The target is a DUF1971 domain-containing protein from Acetobacteraceae.

Target sequence: MKPYRITSEFNEITLPAGLRQRHATKAGVWAVIRILEGTATLVYVDTGEVRHLTPCEPGLIKPEQTHYLKLSGLVRLKLEFYDSDPVHSL

Starting nanobody, numbered sequentially along the chain: EVQLVESGGGLVQPGGSLTLSCAASGSTGKIYAWAWYRQAPGKKRELVAGIDDDGDTHYMDSVKGRFTISRDNAKNSVYLQMNSLRAEDTAVYYCAAVTRRDRVYYYWGQGTLVTVSS

All structures and binding outcomes here are computed predictions, and none has been measured.

## Trial 1: V104S/Y106M

Q: In the binder's CDR3 loop, Val104 rests against the target's Phe10, Asn11 and Arg76, while Tyr106 hydrogen-bonds to target Asn11 and Glu12 and touches Leu74. Following V104S/Y106M, how does predicted binding compare with the starting design, our incumbent?

A: It is far worse. The variant cannot be reliably placed on the target. Losing both valine's packing and tyrosine's hydrogen bonds may be responsible.

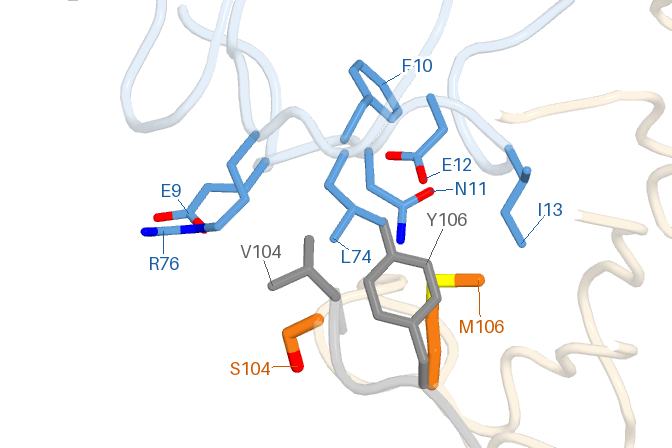
V104S/Y106M laid onto the earlier pose, with old side chains gray, new ones orange and target residues, including Phe10, Asn11 and Glu12, blue. Only one of the repeated predictions is pictured each time, with dashes for its possible hydrogen bonds; some don't hold up in repeat predictions, and the text doesn't count them.

## Trial 2: R100Q/Y106S

Q: Binder Arg100 only grazes target Thr14, whereas binder Tyr106 bonds to target Asn11 and Glu12. Does R100Q/Y106S leave the target more firmly bound in the model?

A: No, less firmly, and the binding position is uncertain. Serine is probably too short to replace tyrosine's contacts, though R100Q may contribute.

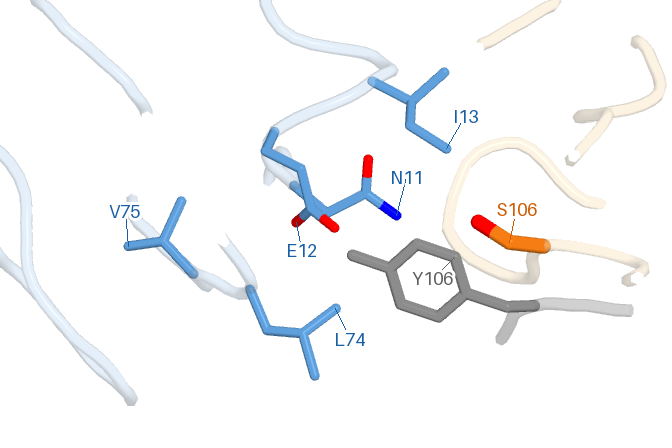
Y106S beside target Asn11, Glu12 and Leu74.

## Trial 3: W34M/R103Y

Q: The binder's Trp34, in CDR1, brushes target Ile13, and its Arg103, in CDR3, brushes target Asn11 and Thr14. Would you expect W34M/R103Y to loosen the hold?

A: No, the predicted hold tightens, and this variant becomes the incumbent. Neither new residue makes steady contact with the target, so the contacts leave the gain unexplained.

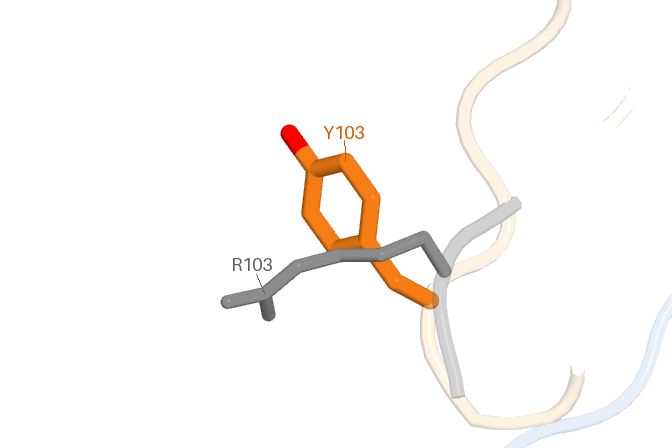
R103Y, with no target residue near enough to draw.

## Trial 4: V98L/Y106N

Q: In CDR3, Val98 lies against target Ile13 and Thr14, and Tyr106 against target Asn11, Glu12 and Leu74. Weaker or stronger: the binder with V98L/Y106N?

A: Much weaker, by prediction, with no dependable pose. Leucine may crowd a snug site, while asparagine lacks tyrosine's reach and broad ring. Either could account for the loss.

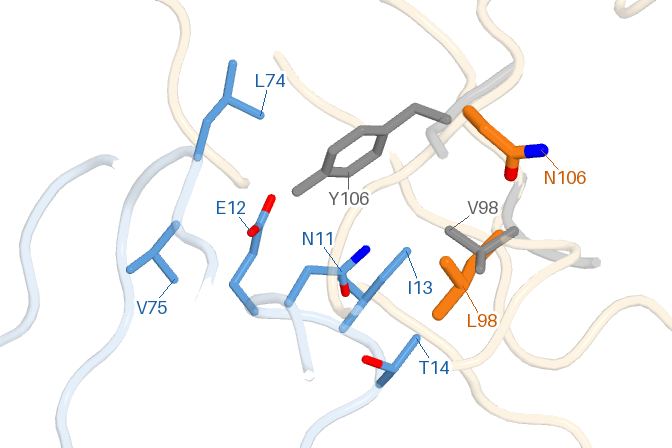
V98L/Y106N laid onto the earlier pose, near target Glu12, Ile13, Thr14 and Leu74.

## Trial 5: V98I/V104T

Q: Binder Val98 meets target Ile13 and Thr14, and binder Val104 meets target Glu9, Phe10, Asn11 and Arg76. After V98I/V104T, how does modelled binding compare with the incumbent's?

A: It is far worse. Of those target partners, Ile98 keeps only Ile13 and Thr104 only Arg76. Other contacts rearrange: binder His58 gains a hydrogen bond to target Arg20, but binder Asp61 loses its salt bridge to target Lys70. Even a little extra bulk or polarity seems able to disturb this fit.

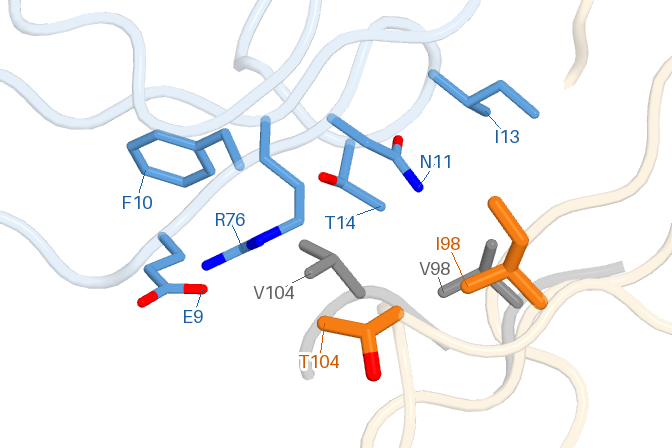
V98I/V104T with target Phe10, Asn11, Ile13, Thr14 and Arg76.

## Trial 6: Y32Q/R101S

Q: Tyr32 in CDR1 leans on target Thr14, while Arg101 in CDR3 skims target Glu9, Phe10, Thr14 and Pro16. Is the target held more firmly after Y32Q/R101S?

A: No, far less firmly in the prediction, which offers no trustworthy placement. Removing the ring from beside Thr14 may cost packing, and serine may make CDR3 more mobile.

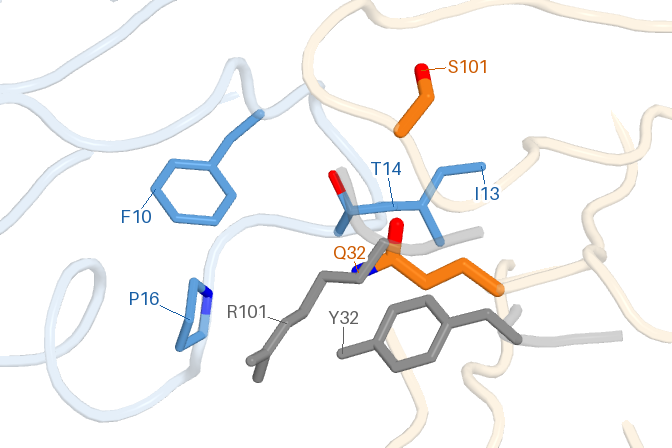
Y32Q/R101S near target Phe10, Thr14 and Pro16.

## Trial 7: R101P/V104P

Q: Binder Arg101 touches the target only lightly, while binder Val104 sits against target Glu9, Phe10, Asn11 and Arg76. Should R101P/V104P loosen the hold?

A: No, the computed hold is about the same, and the incumbent stays. Pro101 remains peripheral. Pro104 loses Arg76 but keeps the other partners and makes a backbone hydrogen bond to target Asn11. The loop's bound shape apparently accommodates proline's rigid ring.

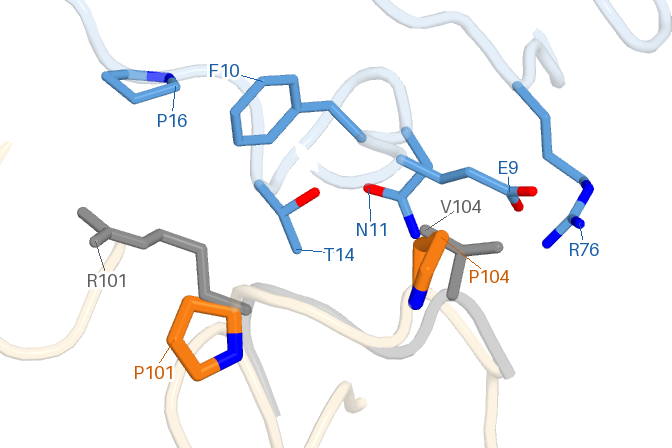
R101P/V104P beside target Glu9, Phe10, Asn11 and Thr14.

## Trial 8: Y106R

Q: Binder Tyr106 packs against target Asn11, Glu12 and Leu74 and hydrogen-bonds to Glu12. Weaker or stronger with Y106R?

A: Stronger, as modelled, and Y106R is carried forward. Arg106 forms a salt bridge with target Glu12, still touches Leu74 and hydrogen-bonds to the backbone of Val75, although binder Ala33 eases off target Ile13. Arginine probably suits the site because its long stem provides packing while its charged tip meets the acid.

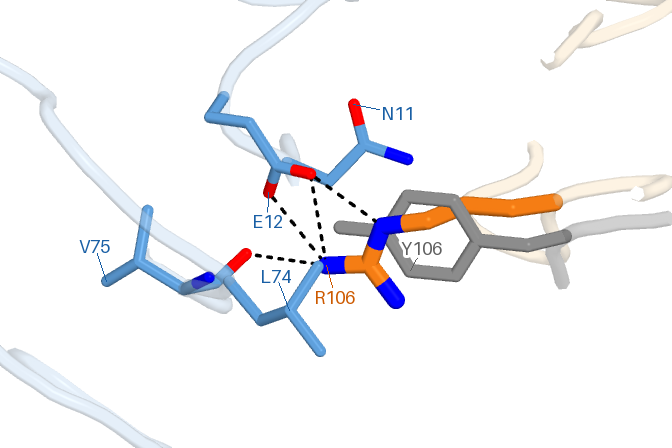
Y106R among target Asn11, Glu12, Leu74 and Val75.

## Trial 9: A33L/A35V

Q: In CDR1, Ala35 packs against target Ile13, which binder Ala33 now only grazes. Following A33L/A35V, how does the binder compare with the incumbent?

A: It is predicted to bind far worse, and no convincing complex emerges. The small alanines probably leave room for Ile13 that larger, branched side chains would take away.

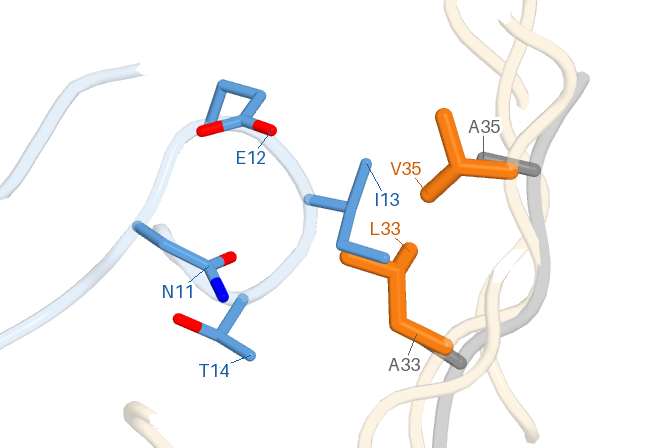
A33L/A35V laid onto the earlier pose, around target Ile13 and Thr14.

## Trial 10: T28D

Q: Thr28 in CDR1 has no lasting contact with the target. Do you think T28D leaves the target more firmly bound?

A: No, about as firmly by prediction, so it is not kept. Asp28 also lacks a steady partner, and its charge presumably lies too far from the target to matter.

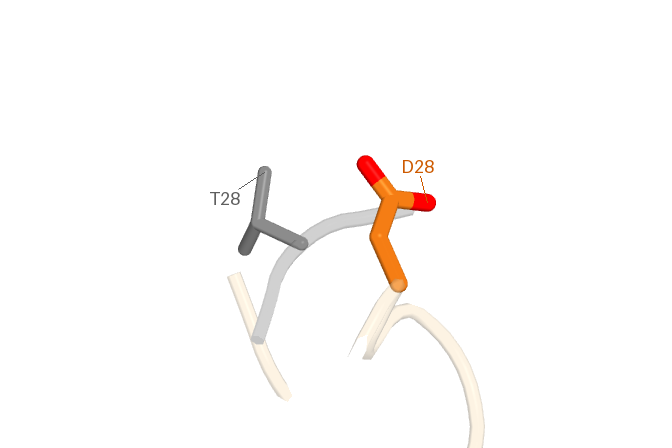
T28D, with no target residue within drawing range.

## Trial 11: H58Y/D102R

Q: His58 in CDR2 rests on target Arg20, and Asp102 in CDR3 skims target Ser8 and Glu9. Would you expect H58Y/D102R to loosen the grip?

A: No, the modelled grip is essentially unchanged, and the incumbent remains. Tyr58 keeps Arg20, packs against target Leu71 and hydrogen-bonds to its backbone, while Arg102 finds no steady partner. Binder Tyr103 settles against target Phe10 and Thr14 as binder Arg101 leaves Phe10. Added contacts need not mean better predicted binding.

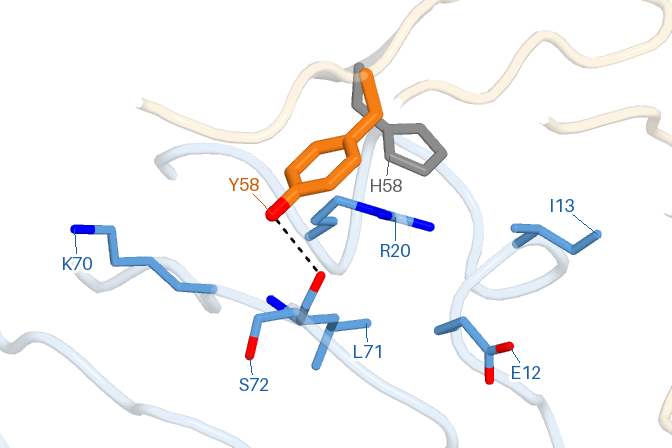
H58Y near target Arg20 and Leu71.

## Trial 12: R101G

Q: In the incumbent, binder Arg101 lies against target Phe10. Weaker or stronger: the binder with R101G?

A: Far weaker in the prediction. Gly101 makes no steady contact, the pose shifts, and binder Val104 loses its packing against target Asn11. Since proline was tolerated here alongside V104P, glycine's flexibility is a likelier cause than the missing charge.

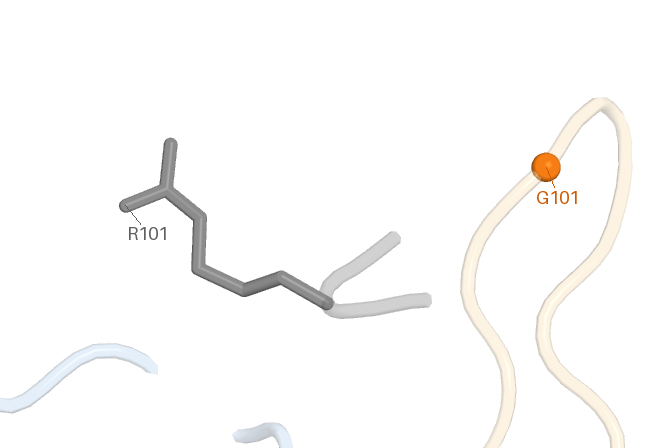
R101G, with the old binder laid onto the new pose and no target residue close enough to draw.

## Trial 13: R106P

Q: Binder Arg106 pairs with target Glu12, touches Leu74 and bonds to the Val75 backbone. How does computed binding after R106P compare with the incumbent's?

A: It is far worse. Pro106 merely brushes target Asn11, and new contacts elsewhere, including a hydrogen bond from binder Tyr105 to target Arg76, do not compensate. Proline probably cannot reach arginine's partners and may also distort the backbone.

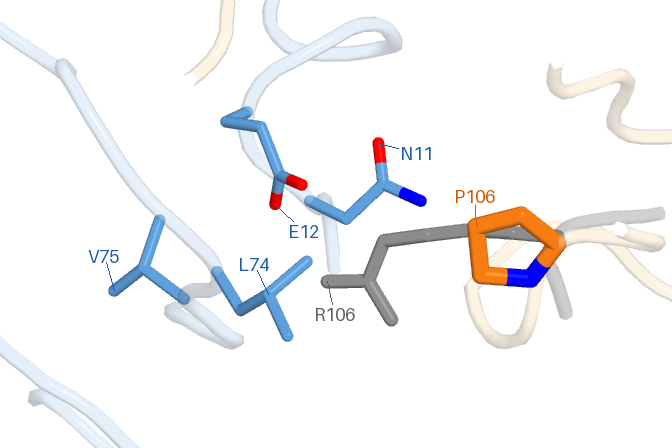
R106P facing target Asn11, Glu12, Leu74 and Val75.

## Trial 14: K30R/H58Q

Q: Lys30 in CDR1 has no steady target partner, and His58 in CDR2 leans on target Arg20. Does K30R/H58Q leave the target more firmly bound?

A: Yes, more firmly as predicted, and both substitutions join the incumbent. Gln58 keeps Arg20 and hydrogen-bonds to the backbone of target Glu12. Binder Ala33 regains target Ile13, and binder Tyr103 engages target Phe10 and Asn11 as binder Arg101 and Val104 give up packing there. With Arg30 making no steady contact, glutamine is the likelier contributor, but neither substitution is tested alone.

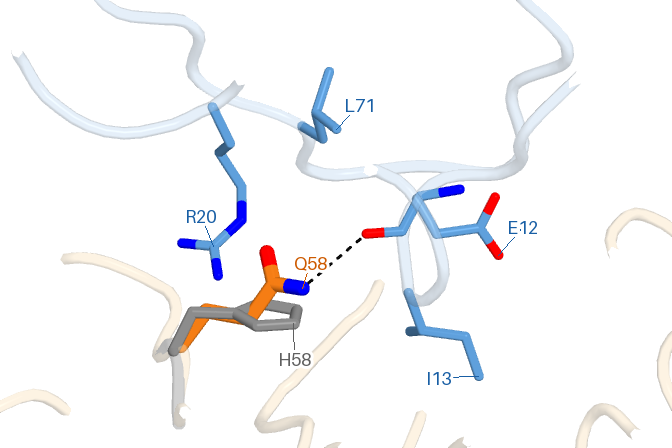
H58Q beside target Glu12, Ile13 and Arg20.

## Trial 15: R106Y

Q: Binder Arg106 now touches target Asn11 as well as Glu12, Leu74 and Val75. Would you expect R106Y, a return to tyrosine, to loosen the hold?

A: No, the predicted hold is about the same, and Arg106 stays. Tyrosine packs against Asn11, Glu12 and Leu74 and hydrogen-bonds to Glu12, while binder Val104 loses a backbone hydrogen bond to target Asn11. Arginine's earlier advantage seems to depend on the surrounding sequence.

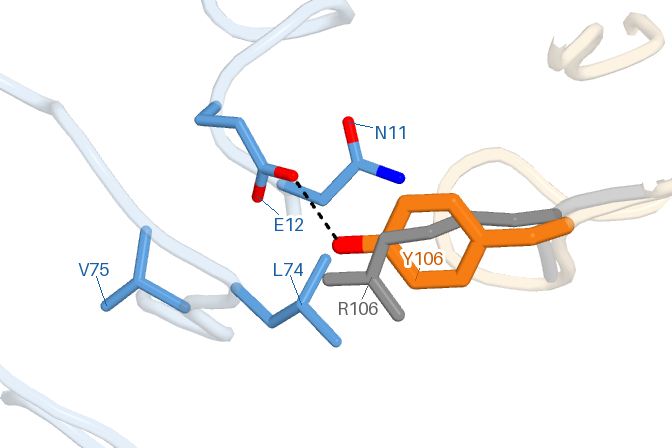
R106Y with target Asn11, Glu12, Leu74 and Val75.

## Trial 16: D56Y/R106A

Q: Asp56 in CDR2 touches target Ala17, and binder Arg106 spans target Asn11, Glu12, Leu74 and Val75. Weaker or stronger with D56Y/R106A?

A: Much weaker, as computed. Tyr56 still touches Ala17, but Ala106 holds on to none of arginine's partners. That points to the shortening at 106, without clearing D56Y.

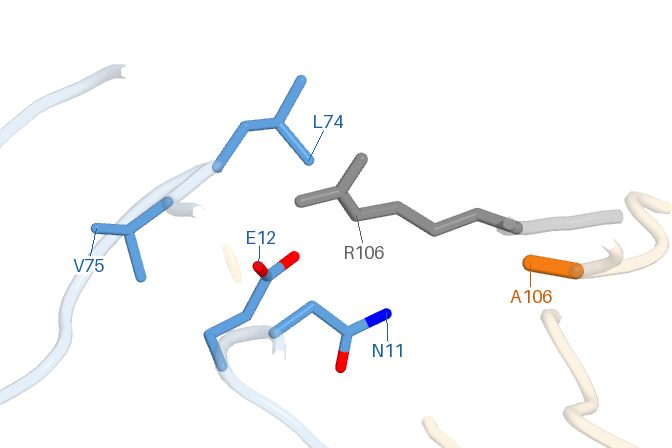
R106A opposite target Asn11, Glu12, Leu74 and Val75.

## Trial 17: A35F/R106F

Q: Binder Ala35 sits against target Ile13, and binder Arg106 supplies the salt bridge to target Glu12. Following A35F/R106F, how does the binder compare with the incumbent?

A: Predicted binding is far worse, and the pose is unresolved. Phenylalanine at 35 may collide with Ile13. At 106 it offers a ring like tyrosine's but no hydroxyl to bond with Glu12.

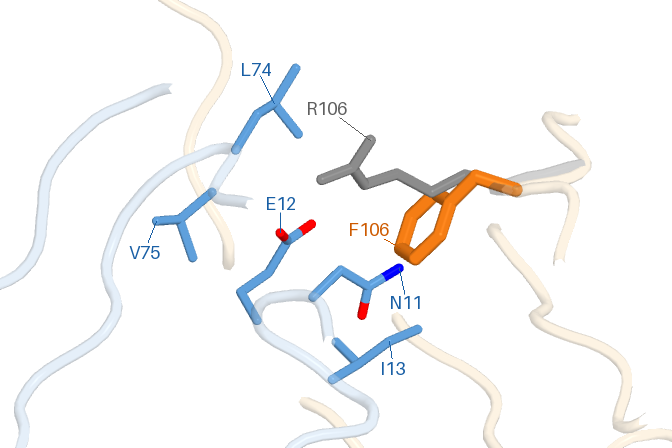
R106F laid onto the earlier pose, near target Glu12, Ile13 and Leu74.

## Trial 18: D56V/V98Y

Q: Binder Asp56 meets target Ala17, and binder Val98 meets target Ile13 and Thr14. Is the target bound more firmly after D56V/V98Y?

A: No, far less firmly in the model, with no reliable bound arrangement. Tyrosine may be too large for position 98, in keeping with the leucine and isoleucine variants, although each carries a second substitution.

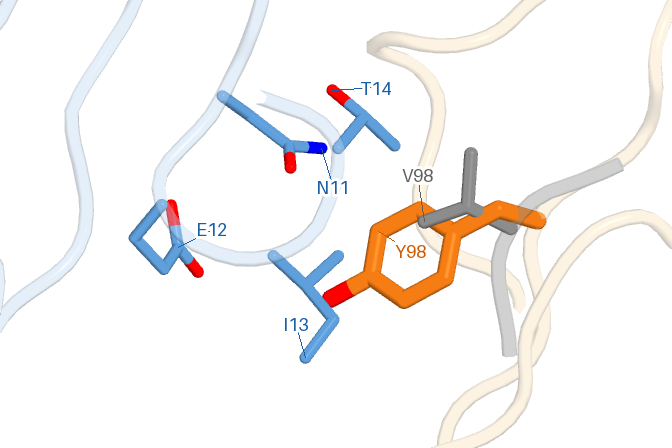
V98Y beside target Ile13 and Thr14.

## What the target wants

The best design overall is the incumbent from trial 14. It carries K30R/W34M/H58Q/R103Y/Y106R and is predicted to bind far better than the start, through a confidently modelled interface.

Final sequence: EVQLVESGGGLVQPGGSLTLSCAASGSTGRIYAMAWYRQAPGKKRELVAGIDDDGDTQYMDSVKGRFTISRDNAKNSVYLQMNSLRAEDTAVYYCAAVTRRDYVYRYWGQGTLVTVSS

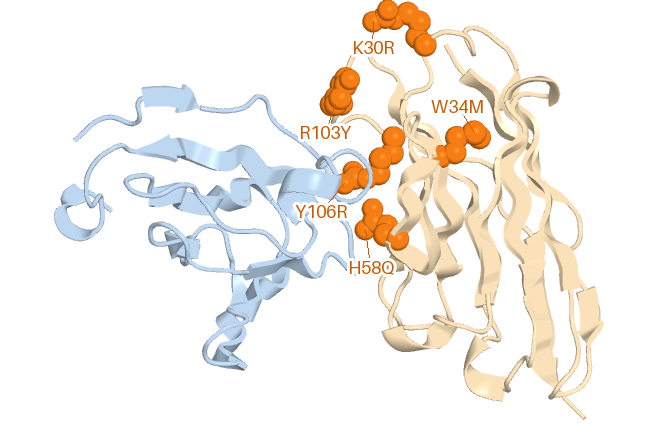
The final complex, with the target pale blue, the binder pale orange and side chains that differ from the start as orange spheres.

The predictions favor a binder that fits closely around the target loop from Glu9 to Thr14. At binder position 106 they favor a long side chain that both covers target Leu74 and donates a hydrogen bond to target Glu12, as arginine and tyrosine do. Around target Ile13 and Thr14, they favor keeping the binder's small Ala33, Ala35 and Val98 and its aromatic Tyr32, though that evidence comes from paired substitutions.

Valine or proline, both compact and nonpolar, appears to suit binder position 104, beside Tyr103, which ends up against target Phe10 and Thr14. At position 58, the best design has a glutamine that reaches both target Arg20 and the Glu12 backbone. The framework also carries contacts, never varied here: binder Tyr37 and Leu47 meet target Glu12, binder Trp108 covers target Leu74, and binder Asp61 pairs with target Lys70.

The predictions argue against extra bulk at binder positions 33, 35 and 98, small polar residues at 104, glycine at 101, and short or purely nonpolar side chains at 106.